# Side-chain replacements in a minibinder against a Naegleria nucleoplasmin-like protein

The site on this nucleoplasmin-like domain-containing protein from Naegleria posed a mixed chemical problem. Loops rich in acidic residues lay beside strands bearing phenylalanine, leucine and lysine, while several glycines left the backbone accessible. A binder had to accommodate charged and nonpolar surface at close quarters.

Target sequence: MSTQLHLFVKELPASEEDPAKIFIKSLNSTSSEFELVFEDSTGEVDKELVLDLPLPSIARAHKIELKLVLPEVGFEKVFTFNLTDDGVYVLLDGTEGLKYKQQKTSF

Starting minibinder, 66 residues: SIEEIIEIVRLITLSERRILQLLTQMAEQGVGPEEARRLMRRVINLMRRVRRLERRLEREIREFMQ

The two are predicted to dock like this:
Amino acid sequence: MSTQLHLFVKELPASEEDPAKIFIKSLNSTSSEFELVFEDSTGEVDKELVLDLPLPSIARAHKIELKLVLPEVGFEKVFTFNLTDDGVYVLLDGTEGLKYKQQKTSF
Amino acid sequence: SIEEIIEIVRLITLSERRILQLLTQMAEQGVGPEEARRLMRRVINLMRRVRRLERRLEREIREFMQ
Repeated sequence: MSTQLHLFVKELPASEEDPAKIFIKSLNSTSSEFELVFEDSTGEVDKELVLDLPLPSIARAHKIELKLVLPEVGFEKVFTFNLTDDGVYVLLDGTEGLKYKQQKTSF
Repeated sequence: SIEEIIEIVRLITLSERRILQLLTQMAEQGVGPEEARRLMRRVINLMRRVRRLERRLEREIREFMQ
């Protein structure tokens, strides 16, 4: 069983030497390690990633950690949210600093 | 919100520290012309991001004062 995480990424600070990275970890699974899902060395990417993530049939909700690593500006943060069978939409927008939003409908 | 203002100021500080770090690296290590161009490009890009952060900071402060 899987559900969708829609991850919108916009202009996260990055360079070839210090690329922006996003990792995902599921807190309610037996295989819970941070896995790299996005990397950019340009700082100019504006795109949507659609990730099919496992949702255990026993749980109606699944806690997710998203780790944002921005070495170009020396910044790192972990965001926690619930992933349900309805999916979720997450925005990481670096255009004017860092904006993080999550919601059940598209942006 | 005051939390957003604080985070913007923190990002400005971090970015300016990185600018200084890159310039110091060039001065102390005697980099070649190709590496110097790459490092200066990073500095210019960080400066552009700081300018955008400063404009947003002013907006957030004005909105907070309302």

All structures and changes in binding were computational predictions, and none was measured in the laboratory.

In the starting model, binder helix 1 laid L11 and L14 against target F75, flanked by salt bridges from E7 to target K77 and from R18 to target D18. Helix 2 presented L53 and a series of arginines to the target's loops. Each candidate was made from the best design so far, called the parent sequence. Replacement positions always refer to the binder.

## 1. Positions 45 and 49

Replacing N with T at position 45 and R with W at position 49 raised predicted affinity sharply. On helix 2, R49 had touched target P13 and hydrogen-bonded to the backbone of target E11, G43 and G94. Tryptophan gave up those bonds and packed against target P13, G94, G97 and L98, where a broad ring plausibly suited the nonpolar side chains and open backbone. Position 45 made no lasting contact in either form, so W49 was the likelier cause, although it was not tested alone. Both replacements were carried forward.

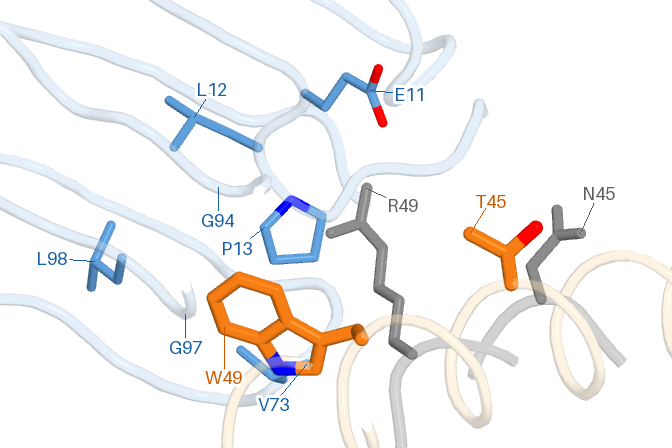
R to W at position 49 and N to T at position 45 (old side chains gray, new orange), with target residues including P13, G94, G97 and L98 in blue. Throughout, dashed lines are the polar contacts of just the one model drawn; some don't hold up in repeat predictions, and the text doesn't count them.

## 2. Positions 10 and 25

With R to E at position 10 and Q to R at position 25, the candidate scored above the parent sequence. Neither helix 1 position had engaged the target steadily. E10 still did not, but R25 formed a salt bridge with target E17. This extra pairing with an acidic loop may explain the gain, though a contribution from E10 could not be excluded. The candidate became the parent sequence.

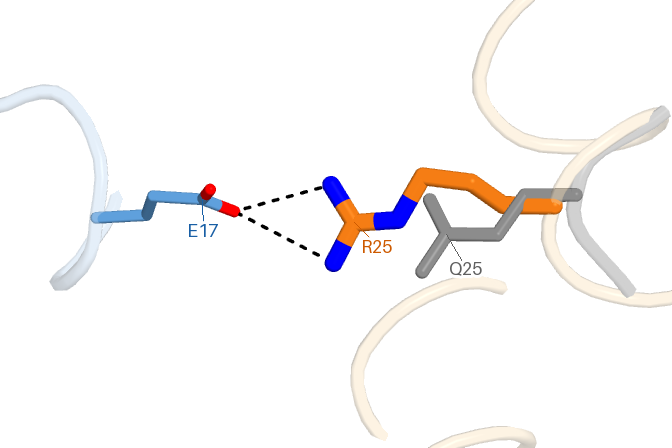
Q to R at position 25, with target E17.

## 3. Positions 46 and 48

The candidate carrying L to E at position 46 and R to M at position 48 ranked far worse. On helix 2, L46 had only grazed target E72 and V73, and R48 had grazed target E11. The new complex could not be placed reliably. Both replacements made the binder more negative near target glutamates, so repulsion was a possible cause.

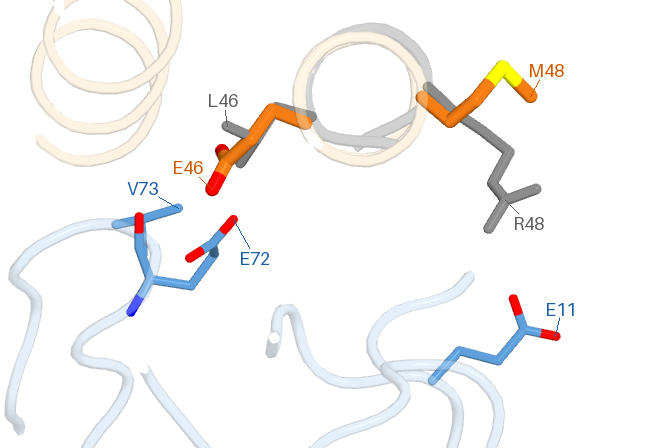
L to E at position 46 and R to M at position 48, overlaid on the parent pose with target E11, E72 and V73.

## 4. Positions 25 and 52

After R to T at position 25 and R to L at position 52, predicted affinity fell steeply. T25 lost the salt bridge to target E17. On helix 2, L52 still lay against target T95 but could not replace the arginine's bridge to target E11. The loss of charge pairing probably mattered, though each position's share was unresolved.

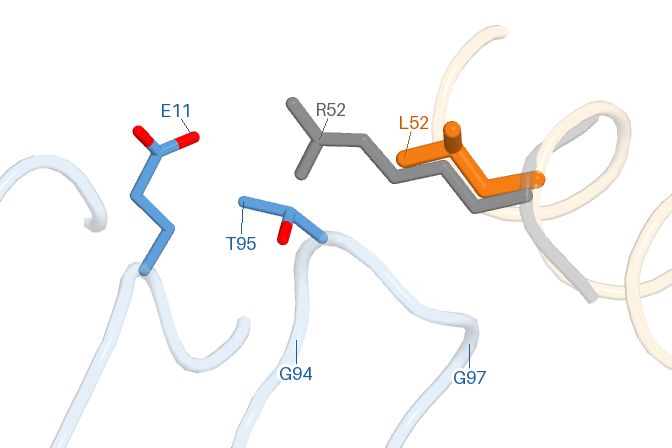
R to L at position 52, with target E11, G94, T95 and G97.

## 5. Positions 11 and 53

Combining L to S at position 11 with L to M at position 53 gave a candidate that scored far below the parent sequence. The leucines had rested on target F75 and G97, respectively, and no dependable binding mode emerged without them. Small, polar serine would cover a phenyl ring poorly, and flexible methionine may have added to the cost.

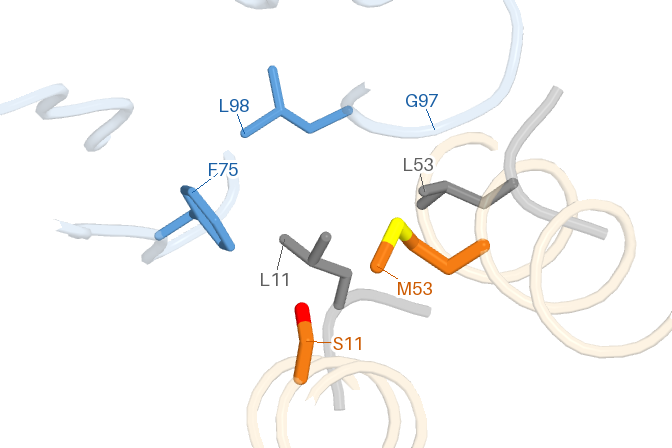
L to S at position 11 and L to M at position 53, with target F75, G97 and L98.

## 6. Positions 11 and 49

L to Q at position 11, together with W to F at position 49, ranked much worse. L11 had contacted target F75, and W49 had spanned target P13, G94 and L98. The candidate's placement was uncertain. A polar amide beside the target phenylalanine, a smaller ring at position 49, or both could have weakened nonpolar packing.

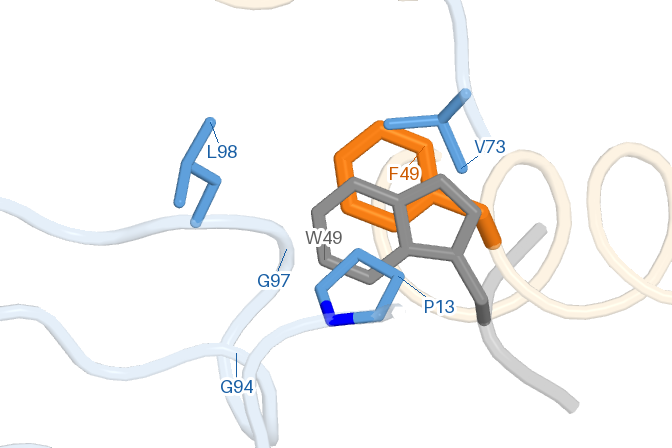
W to F at position 49, with target P13, V73, G94, G97 and L98.

## 7. Positions 25 and 52

R to Q at position 25 and R to E at position 52 brought a large fall in predicted affinity. The arginines had paired with target E17 and E11, respectively, and the new geometry was too uncertain to interpret. As in candidate 4, both positive charges were gone, and E52 may also have repelled target E11.

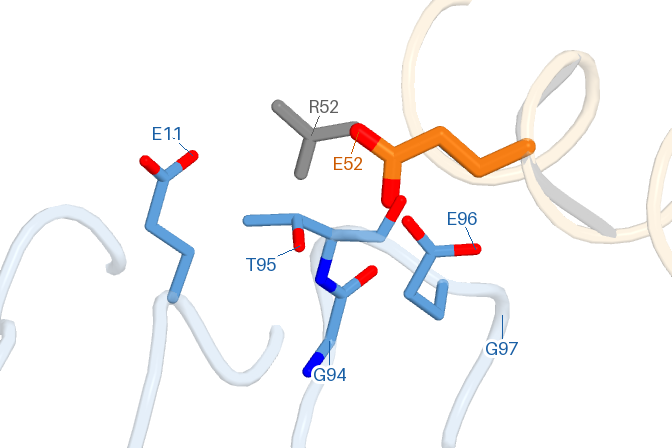
R to E at position 52, overlaid on the parent pose near target E11, T95 and E96.

## 8. Positions 14 and 42

With L to Y at position 14 and R to Y at position 42, the candidate scored far lower. L14 had leaned on target F75, while R42 on helix 2 had hydrogen-bonded to target S15 and formed salt bridges with target E17, D18 and E72. No convincing complex was predicted. Neutral tyrosine could not balance that acidic cluster, and extra bulk at position 14 may also have interfered.

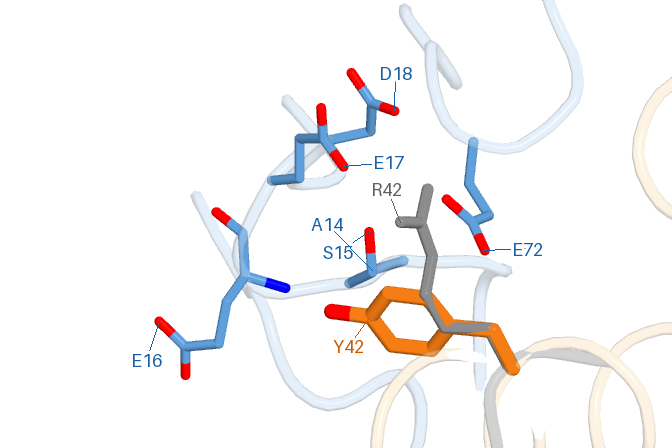
R to Y at position 42, overlaid on the parent pose near target S15, E17, D18 and E72.

## 9. Positions 7 and 53

Replacing E with L at position 7 and L with P at position 53 lowered predicted affinity greatly. On helix 1, L7 kept the packing against target F75 and K77 and reached target L98, but forfeited the salt bridge to that lysine. P53 still touched target G97, although proline tends to distort helices. Some packing was gained elsewhere, while binder R18 lost its hydrogen bond to target P71 and binder R25 its bridge to target E17. Lost polar contacts or helix strain could have been responsible.

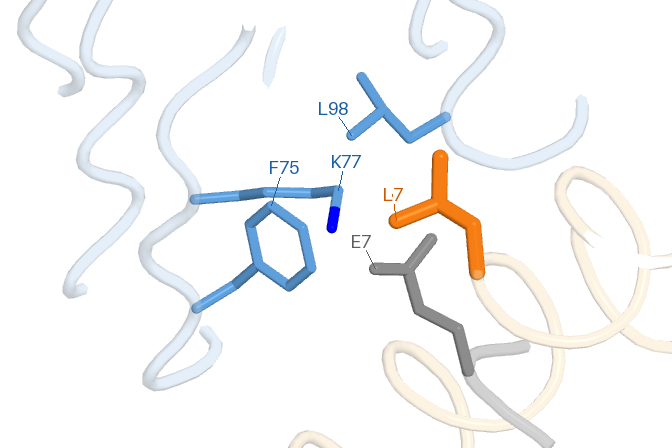
E to L at position 7, with target F75, K77 and L98.

## 10. Positions 11 and 14

The pairing of L to P at position 11 and L to A at position 14 ranked far worse than the parent sequence. It removed both leucines covering target F75, and the binder found no well-defined position. Alanine probably offered too little surface, and proline may have disrupted helix 1.

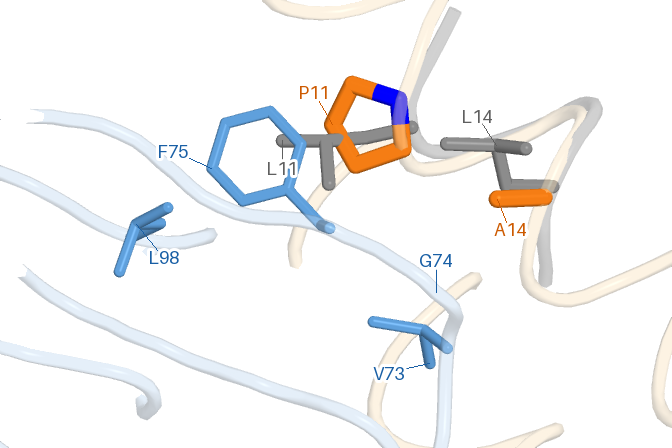
L to P at position 11 and L to A at position 14, overlaid on the parent pose with target V73, G74, F75 and L98.

## 11. Positions 14 and 56

With L to F at position 14 and R to E at position 56, predicted affinity fell sharply. F14 met target V73 and G74 instead of F75. On helix 2, R56 had lain along target E96 and G97 and hydrogen-bonded to the backbone of target G97 and L98. Glutamate, which cannot donate such bonds, held no stable contact. The binder shifted, bringing its W49 onto target V73 and F75 and separating its E7 from target F75 and K77. Either replacement could have driven this movement.

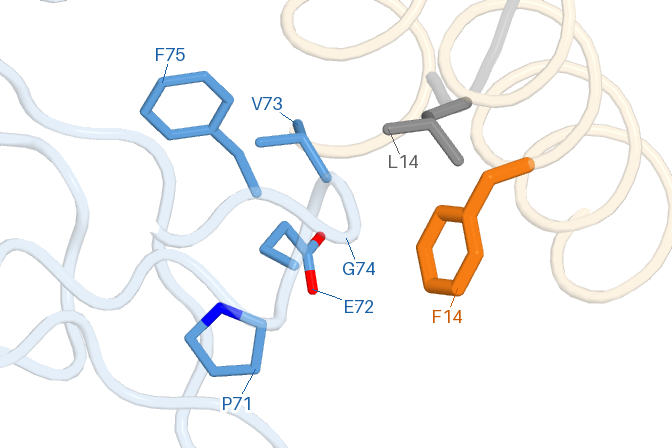
L to F at position 14, with target P71 through F75.

## 12. Positions 11 and 22

A candidate with L to Y at position 11 and L to H at position 22 scored far below the parent sequence. Y11 still met target F75, and position 22 on helix 1 had no persistent partner before or after. Binder E7 lost its packing on target F75 and K77, and binder R18 its bridge to target D18, perhaps because tyrosine displaced its neighbours. However, gains included a bridge from binder R41 to target E17, so the contacts explained the fall only partly.

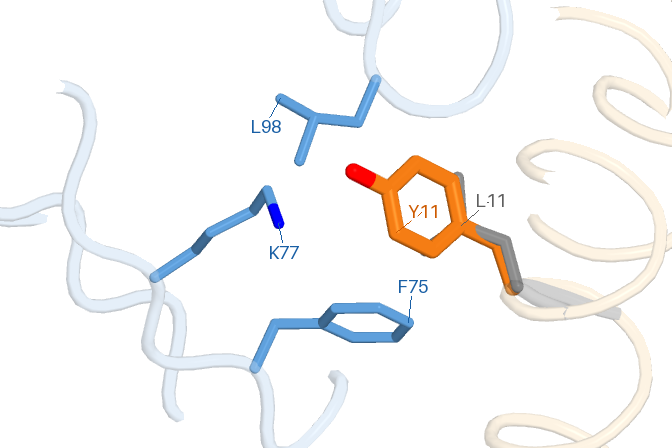
L to Y at position 11, with the parent binder overlaid on the new pose beside target F75, K77 and L98.

## 13. Positions 11 and 14

L to Y at position 11, now with L to A at position 14, also ranked far worse. Y11 retained contact with target F75, whereas A14 left that ring and merely brushed target V73. Binder E7 again lost its packing, and binder R18 lost its hydrogen bond to target P71. The repeated loss at position 7 suggested that tyrosine at position 11 unsettled this end of the interface.

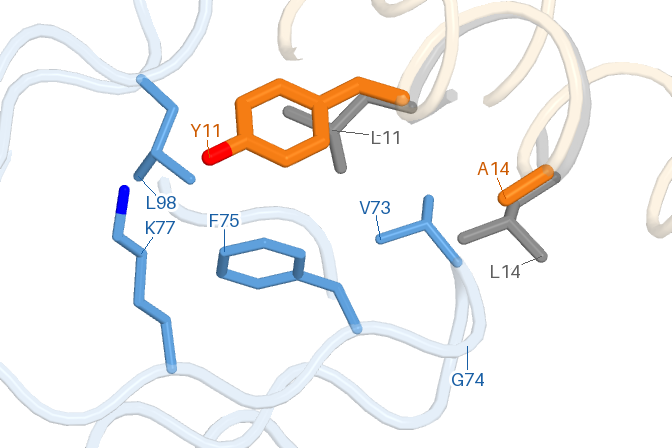
L to Y at position 11 and L to A at position 14, with target V73, G74, F75, K77 and L98.

## 14. Positions 7 and 14

After E to F at position 7 and L to K at position 14, predicted affinity fell by a wide margin. F7 packed against target F75 and L98 but could form no salt bridge with target K77. K14 traded packing on target F75 for a hydrogen bond to the backbone of target G74. The new contacts apparently did not compensate for the old.

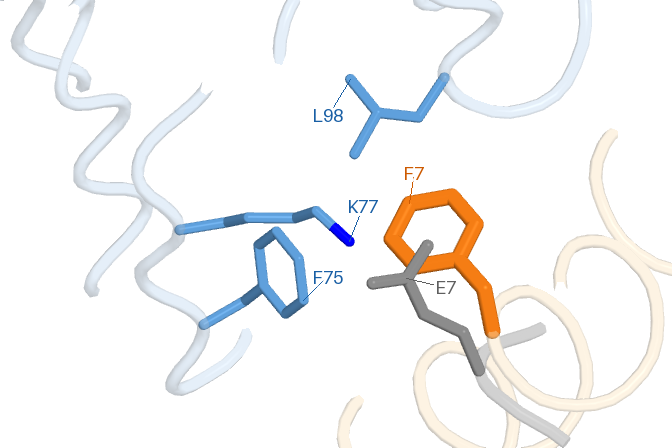
E to F at position 7, with target F75, K77 and L98.

## 15. Positions 48 and 53

R to K at position 48 with L to I at position 53 scored below the parent sequence. K48 remained at the fringe of target E11, I53 still rested on target G97, and binder L11 gained contact with target L98. These contacts did not explain the decline, though isoleucine's lower helix propensity may have contributed.

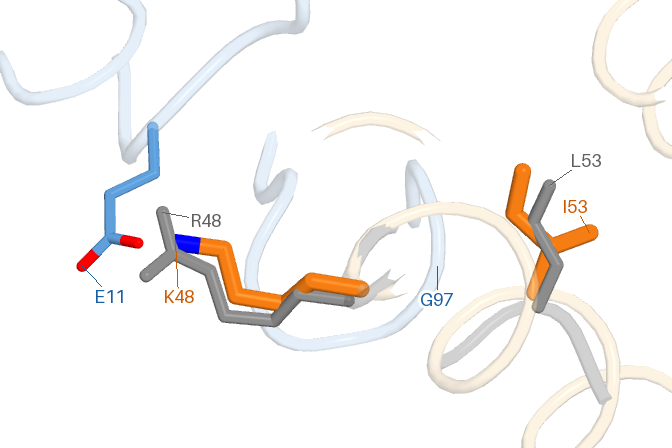
R to K at position 48 and L to I at position 53, with target E11 and G97.

## 16. Positions 7 and 18

The candidate with E to V at position 7 and R to K at position 18 ranked far worse. V7 touched target F75 but no longer engaged target K77. K18 kept the salt bridge to target D18 and the packing on target E72, yet lost the bridge to that glutamate and the backbone hydrogen bonds to target P71 and E72. Lysine's single amine seemingly could not serve as many partners as arginine's guanidinium group, although the two replacements were not separated.

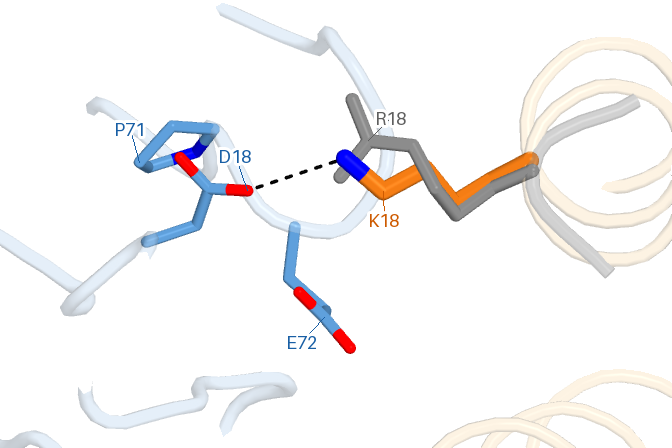
R to K at position 18, with target D18, P71 and E72.

## The final design and what the target favored

Candidate 2 was the best overall and ranked far better than the start, with a confidently predicted interface. It carried R to E at position 10, Q to R at position 25, N to T at position 45 and R to W at position 49.

Final sequence: SIEEIIEIVELITLSERRILQLLTRMAEQGVGPEEARRLMRRVITLMRWVRRLERRLEREIREFMQ

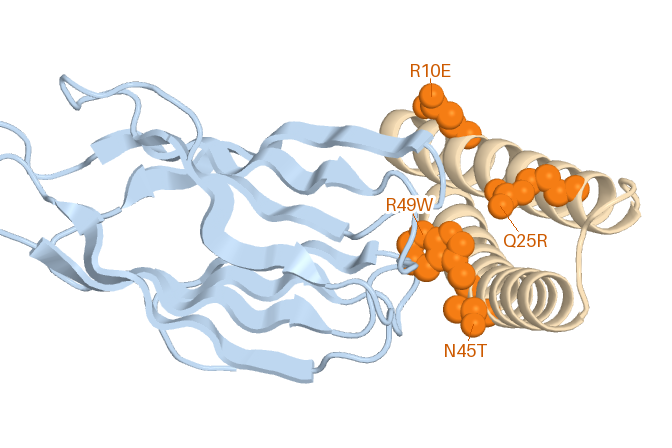
The final complex, with the target pale blue, the binder pale orange and side chains that differ from the start as orange spheres.

Because replacements came in pairs, preferences at single positions remained inferences. The predictions favored a nonpolar centre: binder L11 and L14 on target F75, W49 across target P13, G94 and L98, and L53 against target G97. Around it, they favored binder arginines facing the acidic loops, with R18 at target D18 and E72, R25 at target E17, R42 at all three, and R52 at target E11. Binder R56 bonded to the target backbone, and binder E7 paired with target K77. Binder R59 bridged to target E96 but was never varied.

The predictions disfavored candidates that removed these charge pairs, put glutamate near the acidic loops, introduced proline into a helix, or made positions 11 and 14 smaller, polar or aromatic. Overall, they favored closely fitted leucines and a tryptophan, bordered by charges complementary to the target's.